# Reading a minibinder interface, mutation by mutation

The target is a cyclophilin-like domain-containing protein from Sutterellaceae: MRKKLLPFVLSALLMGETVMAQTIEMIIGEQAFTIELLEHDAARAFADRLPMTLTFENFGSTERIAYLKQSLTIGSAPTSADPKVGDLAYYIPWGNICVFVKDFRHSEDLVPMGKMSFEATKALKESGNQPVTFRPVEKKQ

The starting design is an 85-residue minibinder: MTEEERDEKIIREAVKEVEKKLGITITEKQFEKIKKFIVKNKEELLDMDQREFDELAEEYAKEFGVTSEALAQILGRALAKFAQQ

Computed backbone of the complex, before any changes:
């Protein structure tokens, strides 16, 4: 009798994820803010790496940025946006998260990720070099 | 301190940060080209975002003798410092 040797390749494809908006937390010092992420591959890739702690820096007059250690998987995510104050986004060429502190014109290679409240945006704008921690929030069932 | 001296100090700080980040050296000749460009165009540059700095760096990096990554980071950091004055 010959034993069948079946390669176990197909089971790695099931992530068990549904395509749903994911809520995360942003923590600066003792303040915590919730952020609703958009539903797409790049937002899921970011959420799957949480928790992470980033240090934001000012870049030009329009944004605060923080570099990720590895690029996000983009997949089918939108790759352009019309930035507004409080928008969370991902800039593909440099692999950084952006938070806009001013409205700006249409931008390419910019993946919309979510939107922060006025209070969250103000806190991030004022955070200087403080560590900013993003972490998952328990999803409601 | 004169405005020129203040502008030069800010640009040198941005250059030094990028040298450390990227592990590169910017020569004085390269610095002078970058400084003249920033000073000449400061008001226009203050109205740019990361994408626009990246495009500008791709256009000018060869002329200044630096990489586009280095030039874009120098622009973004220098203009961030100017915006906070």
């Amino acid at each position: 009798m010959r034993k069948k040797l079946l390669p176990f390749v197909l089971s790695a494809l099931l992530m068990g994820e549904t395509v749903m908006a994911q809520t995360i937390e942003m923590i600066i010092g003792e303040q915590a803010f919730t952020i609703e992420l958009l539903e797409h591959d790049a937002a899921r890739a970011f959420a799957d790496r949480l928790p992470m702690t980033l240090t934001f820096e000012n870049f030009g007059s329009t944004e605060r940025i923080a570099y990720l250690k590895q690029s996000l998987t983009i997949g089918s995510a939108p790759t352009s946006a019309d930035p507004k104050v409080g928008d969370l986004a991902y800039y593909i060429p440099w692999g950084n998260i952006c938070v806009f502190v001013k409205d700006f014109r249409h931008s390419e290679d910019l993946v919309p990720m979510g939107k922060m409240s006025f209070e969250a945006t103000k806190a991030l704008k004022e955070s200087g070099n403080q560590p900013v921690t993003f972490r998952p929030v328990e999803k409601k069932q | 301190m004169t405005e020129e001296e203040r502008d030069e100090k800010i640009i040198r700080e941005a250059v030094k940060e990028v040298e450390k980040k990227l592990g590169i050296t910017i020569t004085e000749k390269q610095f002078e080209k970058i400084k003249k460009f920033i000073v000449k165009n400061k008001e226009e540059l203050l109205d740019m975002d990361q994408r626009e700095f990246d495009e500008l760096a791709e256009e000018y990096a060869k002329e200044f003798g630096v990489t586009s990554e280095a030039l874009a980071q120098i622009l973004g950091r220098a203009l961030a410092k100017f915006a906070q004055q």

The target's site combines aromatic residues (Phe59, Tyr91, Trp94, Phe104), a loop from Gly60 to Thr62, and charged residues such as Glu57 and Arg105. The binder meets it mainly with helices 3 and 4 and the stretch leading into helix 3. Nothing here is measured in a lab: the structures are predicted, and each effect is judged by how the model rates the interface.

## Trial 1

Q: What does isoleucine in place of Leu79 do in the binder's helix 4?

A: The variant ranks higher and becomes the best design so far. Leucine only grazes target Gly60, and isoleucine makes no consistent contact, so the contacts do not explain the gain.

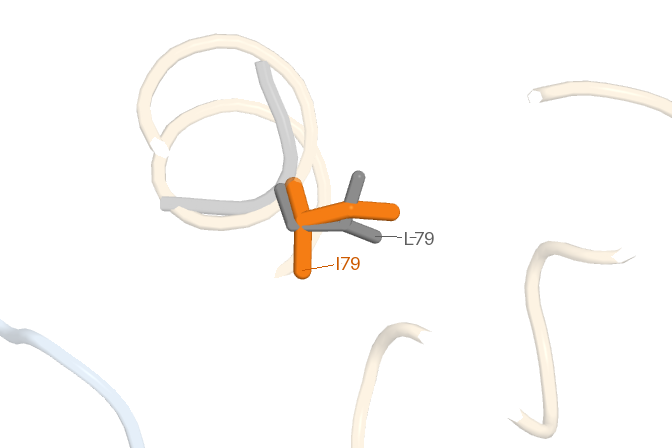
Isoleucine (orange) in place of Leu79 (gray), with the old binder overlaid on the new pose and no target residue (otherwise blue) near enough to draw. The close-ups each come from a single predicted structure, whose polar contacts are dashed; the discussion ignores those that don't recur across predictions.

## Trial 2

Q: How does the binder fare with valine in place of Gln50, in helix 3?

A: It ranks far lower, and no reliable complex is predicted. Glutamine lies against target Phe59, Tyr91 and Trp94 and hydrogen-bonds to target Asn96. Valine is shorter and nonpolar, so it probably sacrifices both reach and bonding.

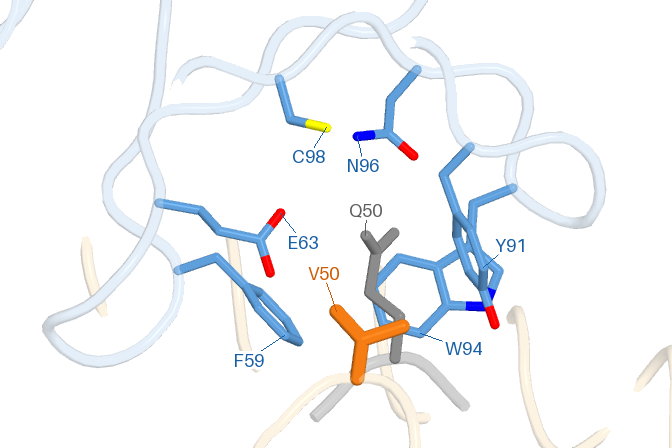
Valine in place of Gln50, with target Phe59, Tyr91, Trp94 and Asn96.

## Trial 3

Q: What about glutamate in place of the binder's Gln50?

A: A much weaker binder is expected, again without a dependable pose. Glutamate has glutamine's shape but lacks its hydrogen-bond donor. That may spoil the bond to target Asn96 while putting a charge among aromatic rings. Gln50 stays.

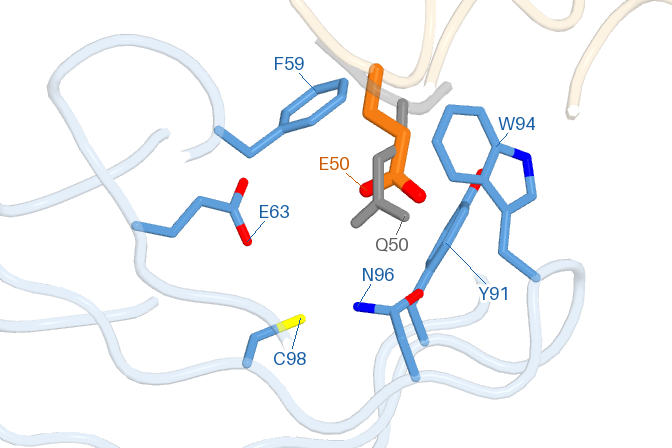
Glutamate in place of Gln50, overlaid on the earlier pose near target Phe59, Glu63 and Asn96.

## Trial 4

Q: What happens with alanine in place of Asp54 in binder helix 3, plus leucine in place of Ala80 and serine in place of Gln84 in helix 4?

A: The combination ranks far lower and cannot be placed with confidence. Beforehand, Asp54 hydrogen-bonds to target Tyr91 and Trp94, Ala80 rests on target Phe59, and Gln84 bonds to the backbone of target Asn58. This trial alone cannot assign blame among the three.

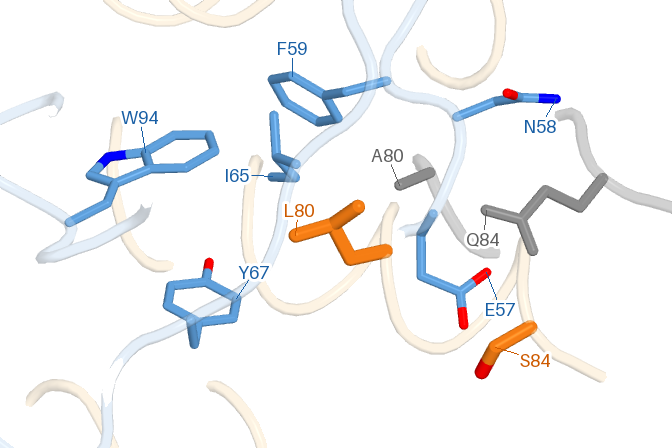
Leucine in place of Ala80 and serine in place of Gln84, with target Glu57, Asn58 and Phe59.

## Trial 5

Q: What is the effect of isoleucine in place of Phe53, in binder helix 3?

A: The ranking is about the same, and Phe53 is retained. Both side chains sit against target Phe59 and Trp94, suggesting that hydrophobic bulk matters more here than an aromatic ring.

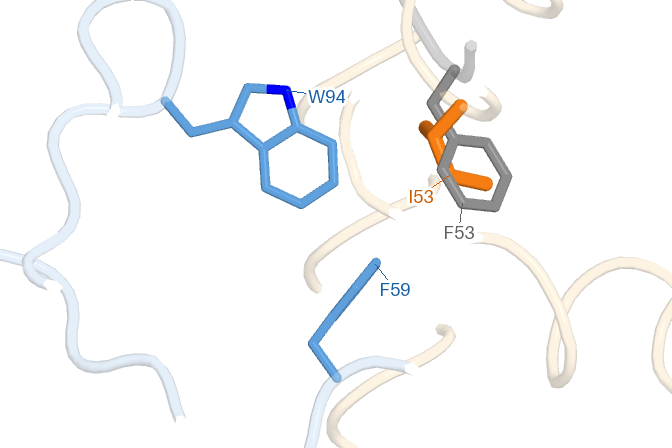
Isoleucine in place of Phe53, with target Phe59 and Trp94.

## Trial 6

Q: How does the binder respond to glutamine in place of Arg51 and phenylalanine in place of Asp54 in helix 3, with alanine in place of Gly76 in helix 4?

A: It is expected to be a far weaker binder, and its placement is uncertain. Phenylalanine cannot reproduce Asp54's hydrogen bonds to target Tyr91 and Trp94. Arg51 only brushes target Tyr91 and Arg105, as Gly76 does target Phe59 and Trp94, but any of the mutations could contribute.

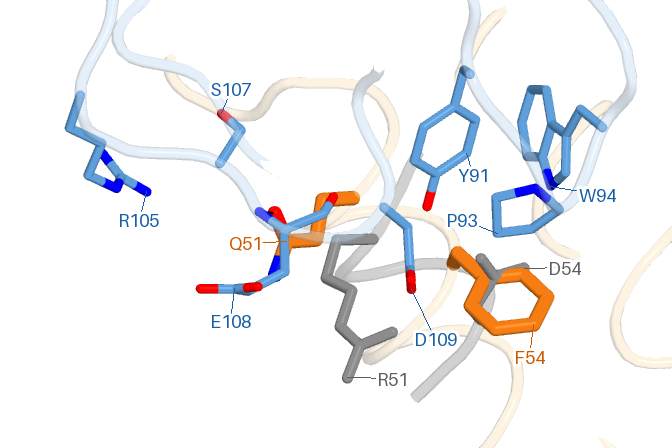
Glutamine in place of Arg51 and phenylalanine in place of Asp54, with target Tyr91, Trp94 and Arg105.

## Trial 7

Q: What follows from glutamate in place of Gln84, in binder helix 4?

A: This design ranks higher, and the mutation is carried forward. A hydrogen bond to the backbone of target Asn58 gives way to a negative charge near target Glu57. That would normally be unfavorable, so the contacts leave the improvement unexplained.

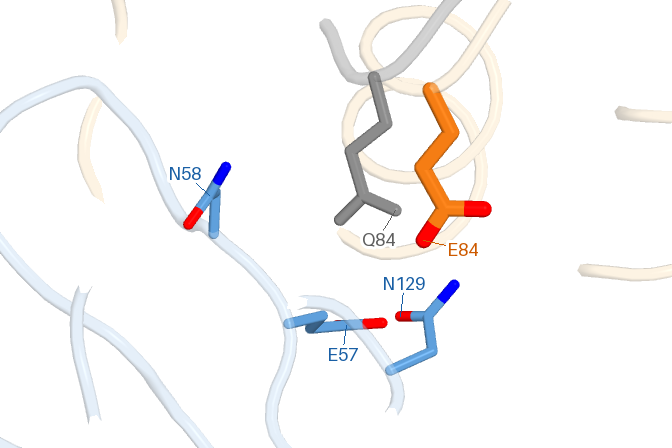
Glutamate in place of Gln84, with target Glu57, Asn58 and Asn129.

## Trial 8

Q: How does isoleucine in place of the binder's Arg51 compare?

A: It ranks far below the best design so far, with no trustworthy pose. Arginine sits near the like charge of target Arg105, so removing it might have seemed helpful. The contacts offer no explanation, though a β-branched hydrophobic residue may suit this part of helix 3 poorly.

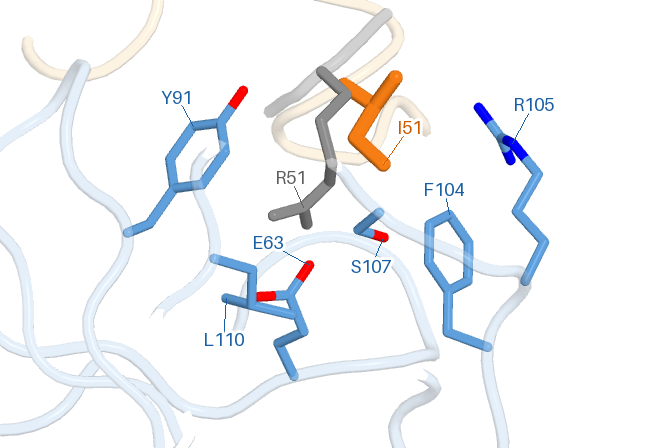
Isoleucine in place of Arg51, with target Glu63, Tyr91 and Arg105.

## Trial 9

Q: In binder helix 1, what does arginine in place of Lys21 do?

A: The prediction is a much weaker binder with no well-defined complex. Lysine hydrogen-bonds to the backbone of target Trp94. Arginine keeps the charge, but its broader tip may not fit the same space.

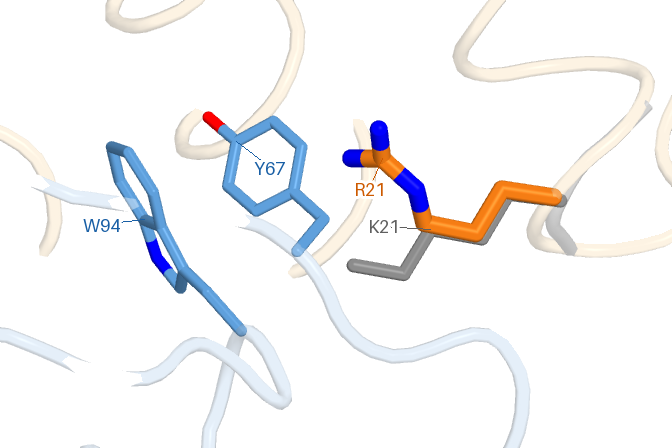
Arginine in place of Lys21, overlaid on the earlier pose near target Tyr67 and Trp94.

## Trial 10

Q: What comes of tyrosine in place of Gly76, in binder helix 4?

A: The variant ranks far lower and finds no convincing position. Glycine lightly touches target Phe59 and Trp94. Such light contact need not mean spare room: the helix may pass too close to admit a ring.

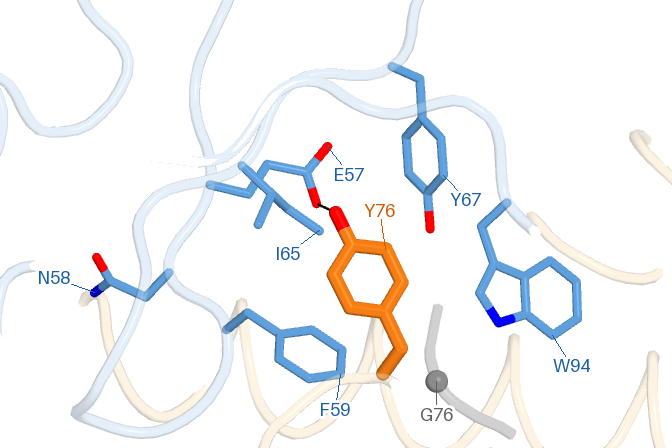
Tyrosine in place of Gly76, with target Phe59, Tyr67 and Trp94.

## Trial 11

Q: What does alanine in place of the binder's Asp54 do on its own?

A: It ranks far higher, giving a new best design so far. Alanine gives up the hydrogen bonds to target Tyr91 and Trp94 and merely grazes the tyrosine, but the binder shifts. Its Leu46 gains a backbone hydrogen bond to target Ser61, and its Asp47 gains a backbone hydrogen bond and a salt bridge to target Arg105.

Meanwhile, binder Asp49 loses its salt bridge to that arginine, and binder Lys21 and Phe53 lose contacts with target Trp94. The gain plausibly comes from the new pose. It also casts suspicion on the other two mutations in trial 4, although the background differs.

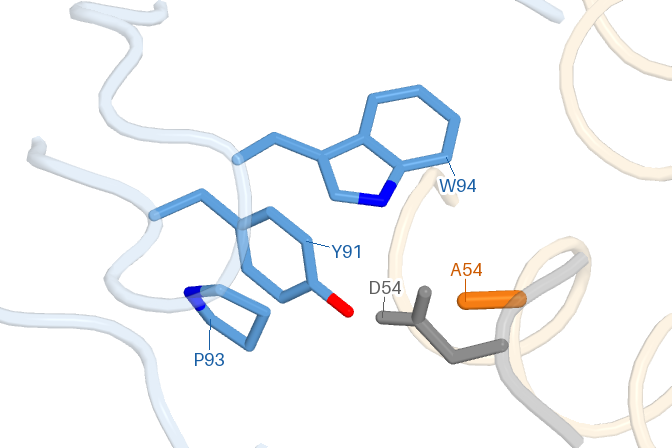
Alanine in place of Asp54, with target Tyr91, Pro93 and Trp94.

## Trial 12

Q: How does the binder fare with aspartate in place of Leu46 in helix 2, aspartate in place of Ala54 in helix 3, and lysine in place of Arg77 in helix 4?

A: A stronger binder is expected, and all three are kept. Asp46 retains the backbone bond to target Ser61, adding another hydrogen bond to it and a salt bridge to target Lys102. Asp54 again bonds to target Tyr91 and Trp94, and Lys77 preserves the salt bridge to target Glu57.

Elsewhere, binder Lys21 gains a hydrogen bond to target Tyr67, and binder Met48 a backbone bond to target Thr62. No single mutation can take the credit from this trial.

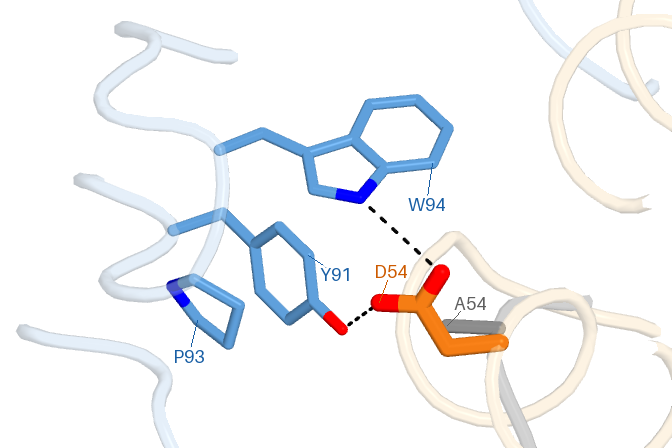
Aspartate in place of Ala54, with target Tyr91, Pro93 and Trp94.

## Trial 13

Q: What happens with serine in place of the binder's Asp46?

A: The design ranks lower, so Asp46 stays. The backbone bond to target Ser61 survives, but the second hydrogen bond and the salt bridge to target Lys102 disappear. This suggests that the carboxylate itself is useful.

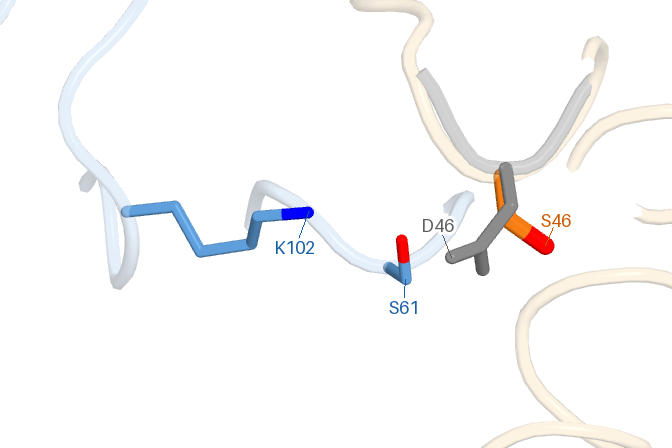
Serine in place of Asp46, with target Ser61 and Lys102.

## Trial 14

Q: How does phenylalanine in place of the binder's Gly76 compare?

A: It ranks far lower, without a reliable docked structure. In the best design so far, Gly76 forms a backbone-to-backbone hydrogen bond with target Gly60. A large ring probably prevents so close an approach.

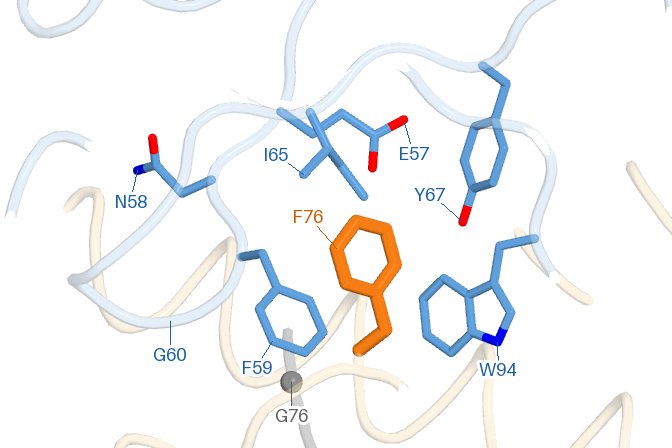
Phenylalanine in place of Gly76, with target Phe59, Gly60 and Trp94.

## Trial 15

Q: What is the effect of histidine in place of Ala80, in binder helix 4?

A: This variant is expected to be a much weaker binder. Alanine nestles against target Asn58 and Phe59. Histidine hydrogen-bonds to that asparagine and touches target Gly60, but leaves the phenylalanine.

Binder Glu84 loses its own bond to target Asn58, and binder Asp54 its packing against target Tyr91, while binder Lys21 gains a salt bridge to target Glu57. The extra bulk seems to disturb more than the new bonds repay.

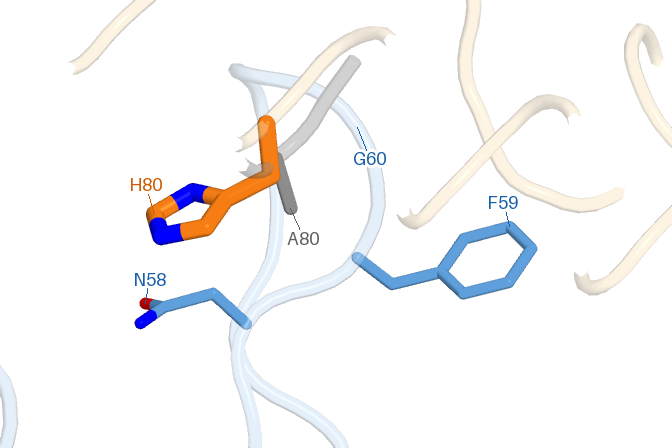
Histidine in place of Ala80, with target Asn58, Phe59 and Gly60.

## Trial 16

Q: And threonine in place of the binder's Ala80?

A: It too ranks far lower, and the model cannot settle on a pose. Even a small branched side chain may crowd target Asn58 and Phe59, and threonine favors helices less than alanine does.

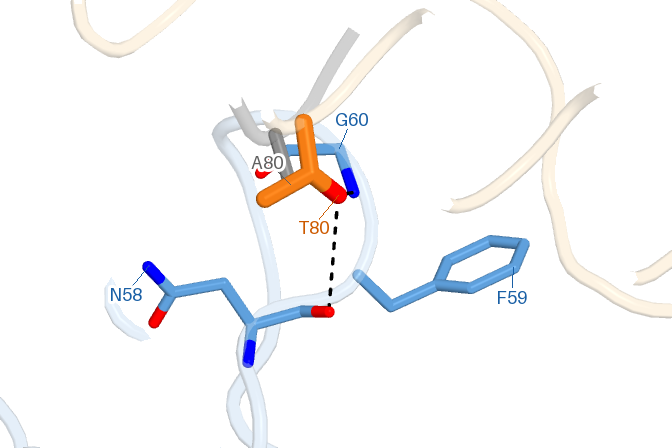
Threonine in place of Ala80, with target Asn58, Phe59 and Gly60.

## Trial 17

Q: What does glutamine in place of Asp49 do in the binder's loop before helix 3?

A: The result ranks lower. Both residues lie against target Phe104, but glutamine hydrogen-bonds to the backbone of target Arg105 instead of to target Ser107. Binder Met48 loses its bond to target Thr62, and binder Gln50 its contact with target Ile65. The shorter aspartate may position the loop better.

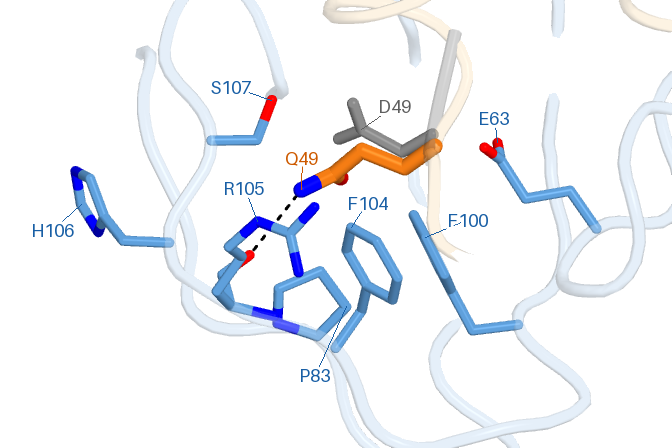
Glutamine in place of Asp49, with target Phe104, Arg105 and Ser107.

## Trial 18

Q: How does tyrosine in place of Gly76 fare in the current binder?

A: As before, a far weaker binder is expected, with no assured pose. Glycine's backbone bond to target Gly60 is now at stake, and crowding remains the likely cause.

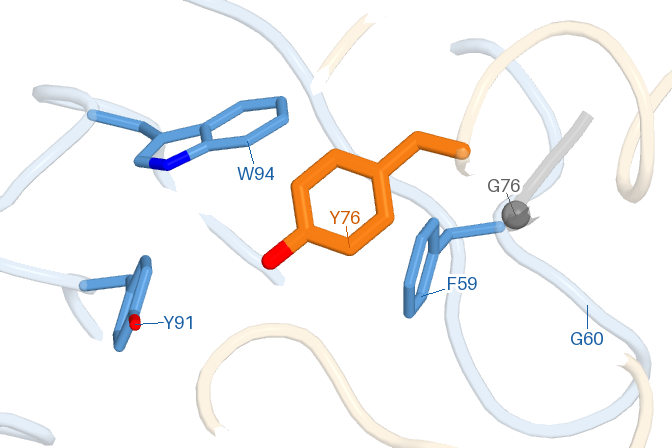
Tyrosine in place of Gly76, with target Phe59, Gly60, Tyr91 and Trp94.

## Trial 19

Q: What follows from asparagine in place of Ile79, in binder helix 4?

A: The design ranks far lower. Isoleucine by now rests against target Gly60, whereas asparagine holds no lasting contact and the binder moves. Its Asp46 loses both hydrogen bonds to target Ser61, and its Lys21 trades target Tyr67 for the backbone of target Trp94. Binder Phe53 meets that tryptophan, and binder Glu84 nears the like charge of target Glu57. A hydrophobic residue here may help seat the helix.

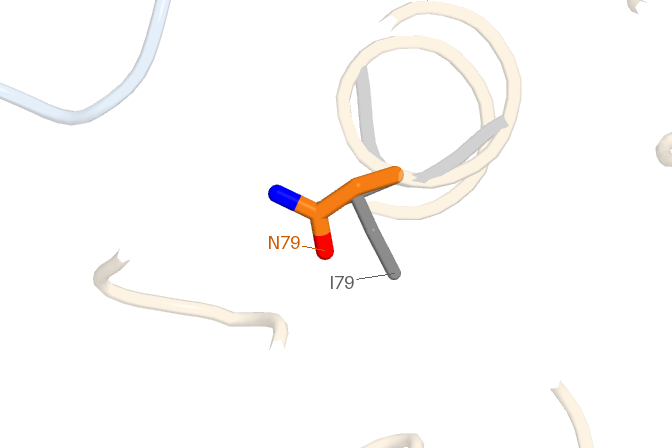
Asparagine in place of Ile79, with the old binder overlaid on the new pose and no target residue near enough to draw.

## The overall best design

The design from trial 12 is the best overall: MTEEERDEKIIREAVKEVEKKLGITITEKQFEKIKKFIVKNKEELDDMDQREFDELAEEYAKEFGVTSEALAQILGKAIAKFAEQ

It ranks far higher than the start and has a confidently predicted interface. It carries aspartate in place of Leu46, lysine in place of Arg77, isoleucine in place of Leu79 and glutamate in place of Gln84.

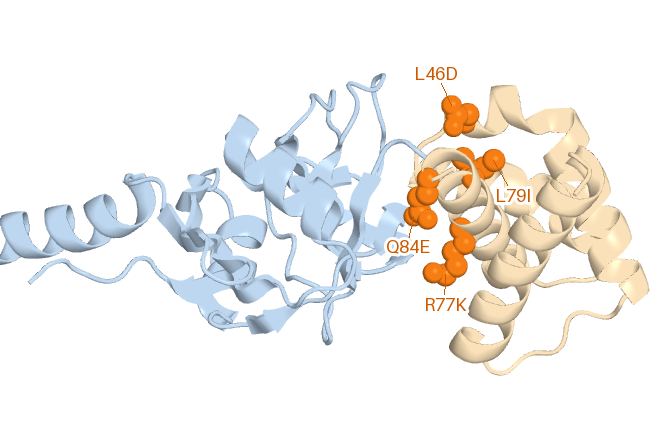
The final complex, with the target pale blue, the binder pale orange and side chains that differ from the start as orange spheres.

## What this target wants from a binder

The predictions favor glutamine at binder position 50, reaching among the target's aromatic rings to its Asn96. They favor aspartate at binder positions 46, facing target Ser61 and Lys102, and 49, facing target Ser107. Binder position 53 accepts phenylalanine or isoleucine against target Phe59. Position 54 appears to depend on context: aspartate bonds to target Tyr91 and Trp94, yet alanine does well in a shifted pose.

Along binder helix 4, the predictions favor tiny residues, Gly76 and Ala80, against target Asn58 to Gly60. These go with hydrophobic Ile79, acidic Glu84 and a positive side chain at position 77 facing target Glu57.

On the binder, they disfavor rings at 76, larger residues at 80, asparagine at 79, valine or glutamate at 50, isoleucine at 51, and even the conservative arginine in place of Lys21.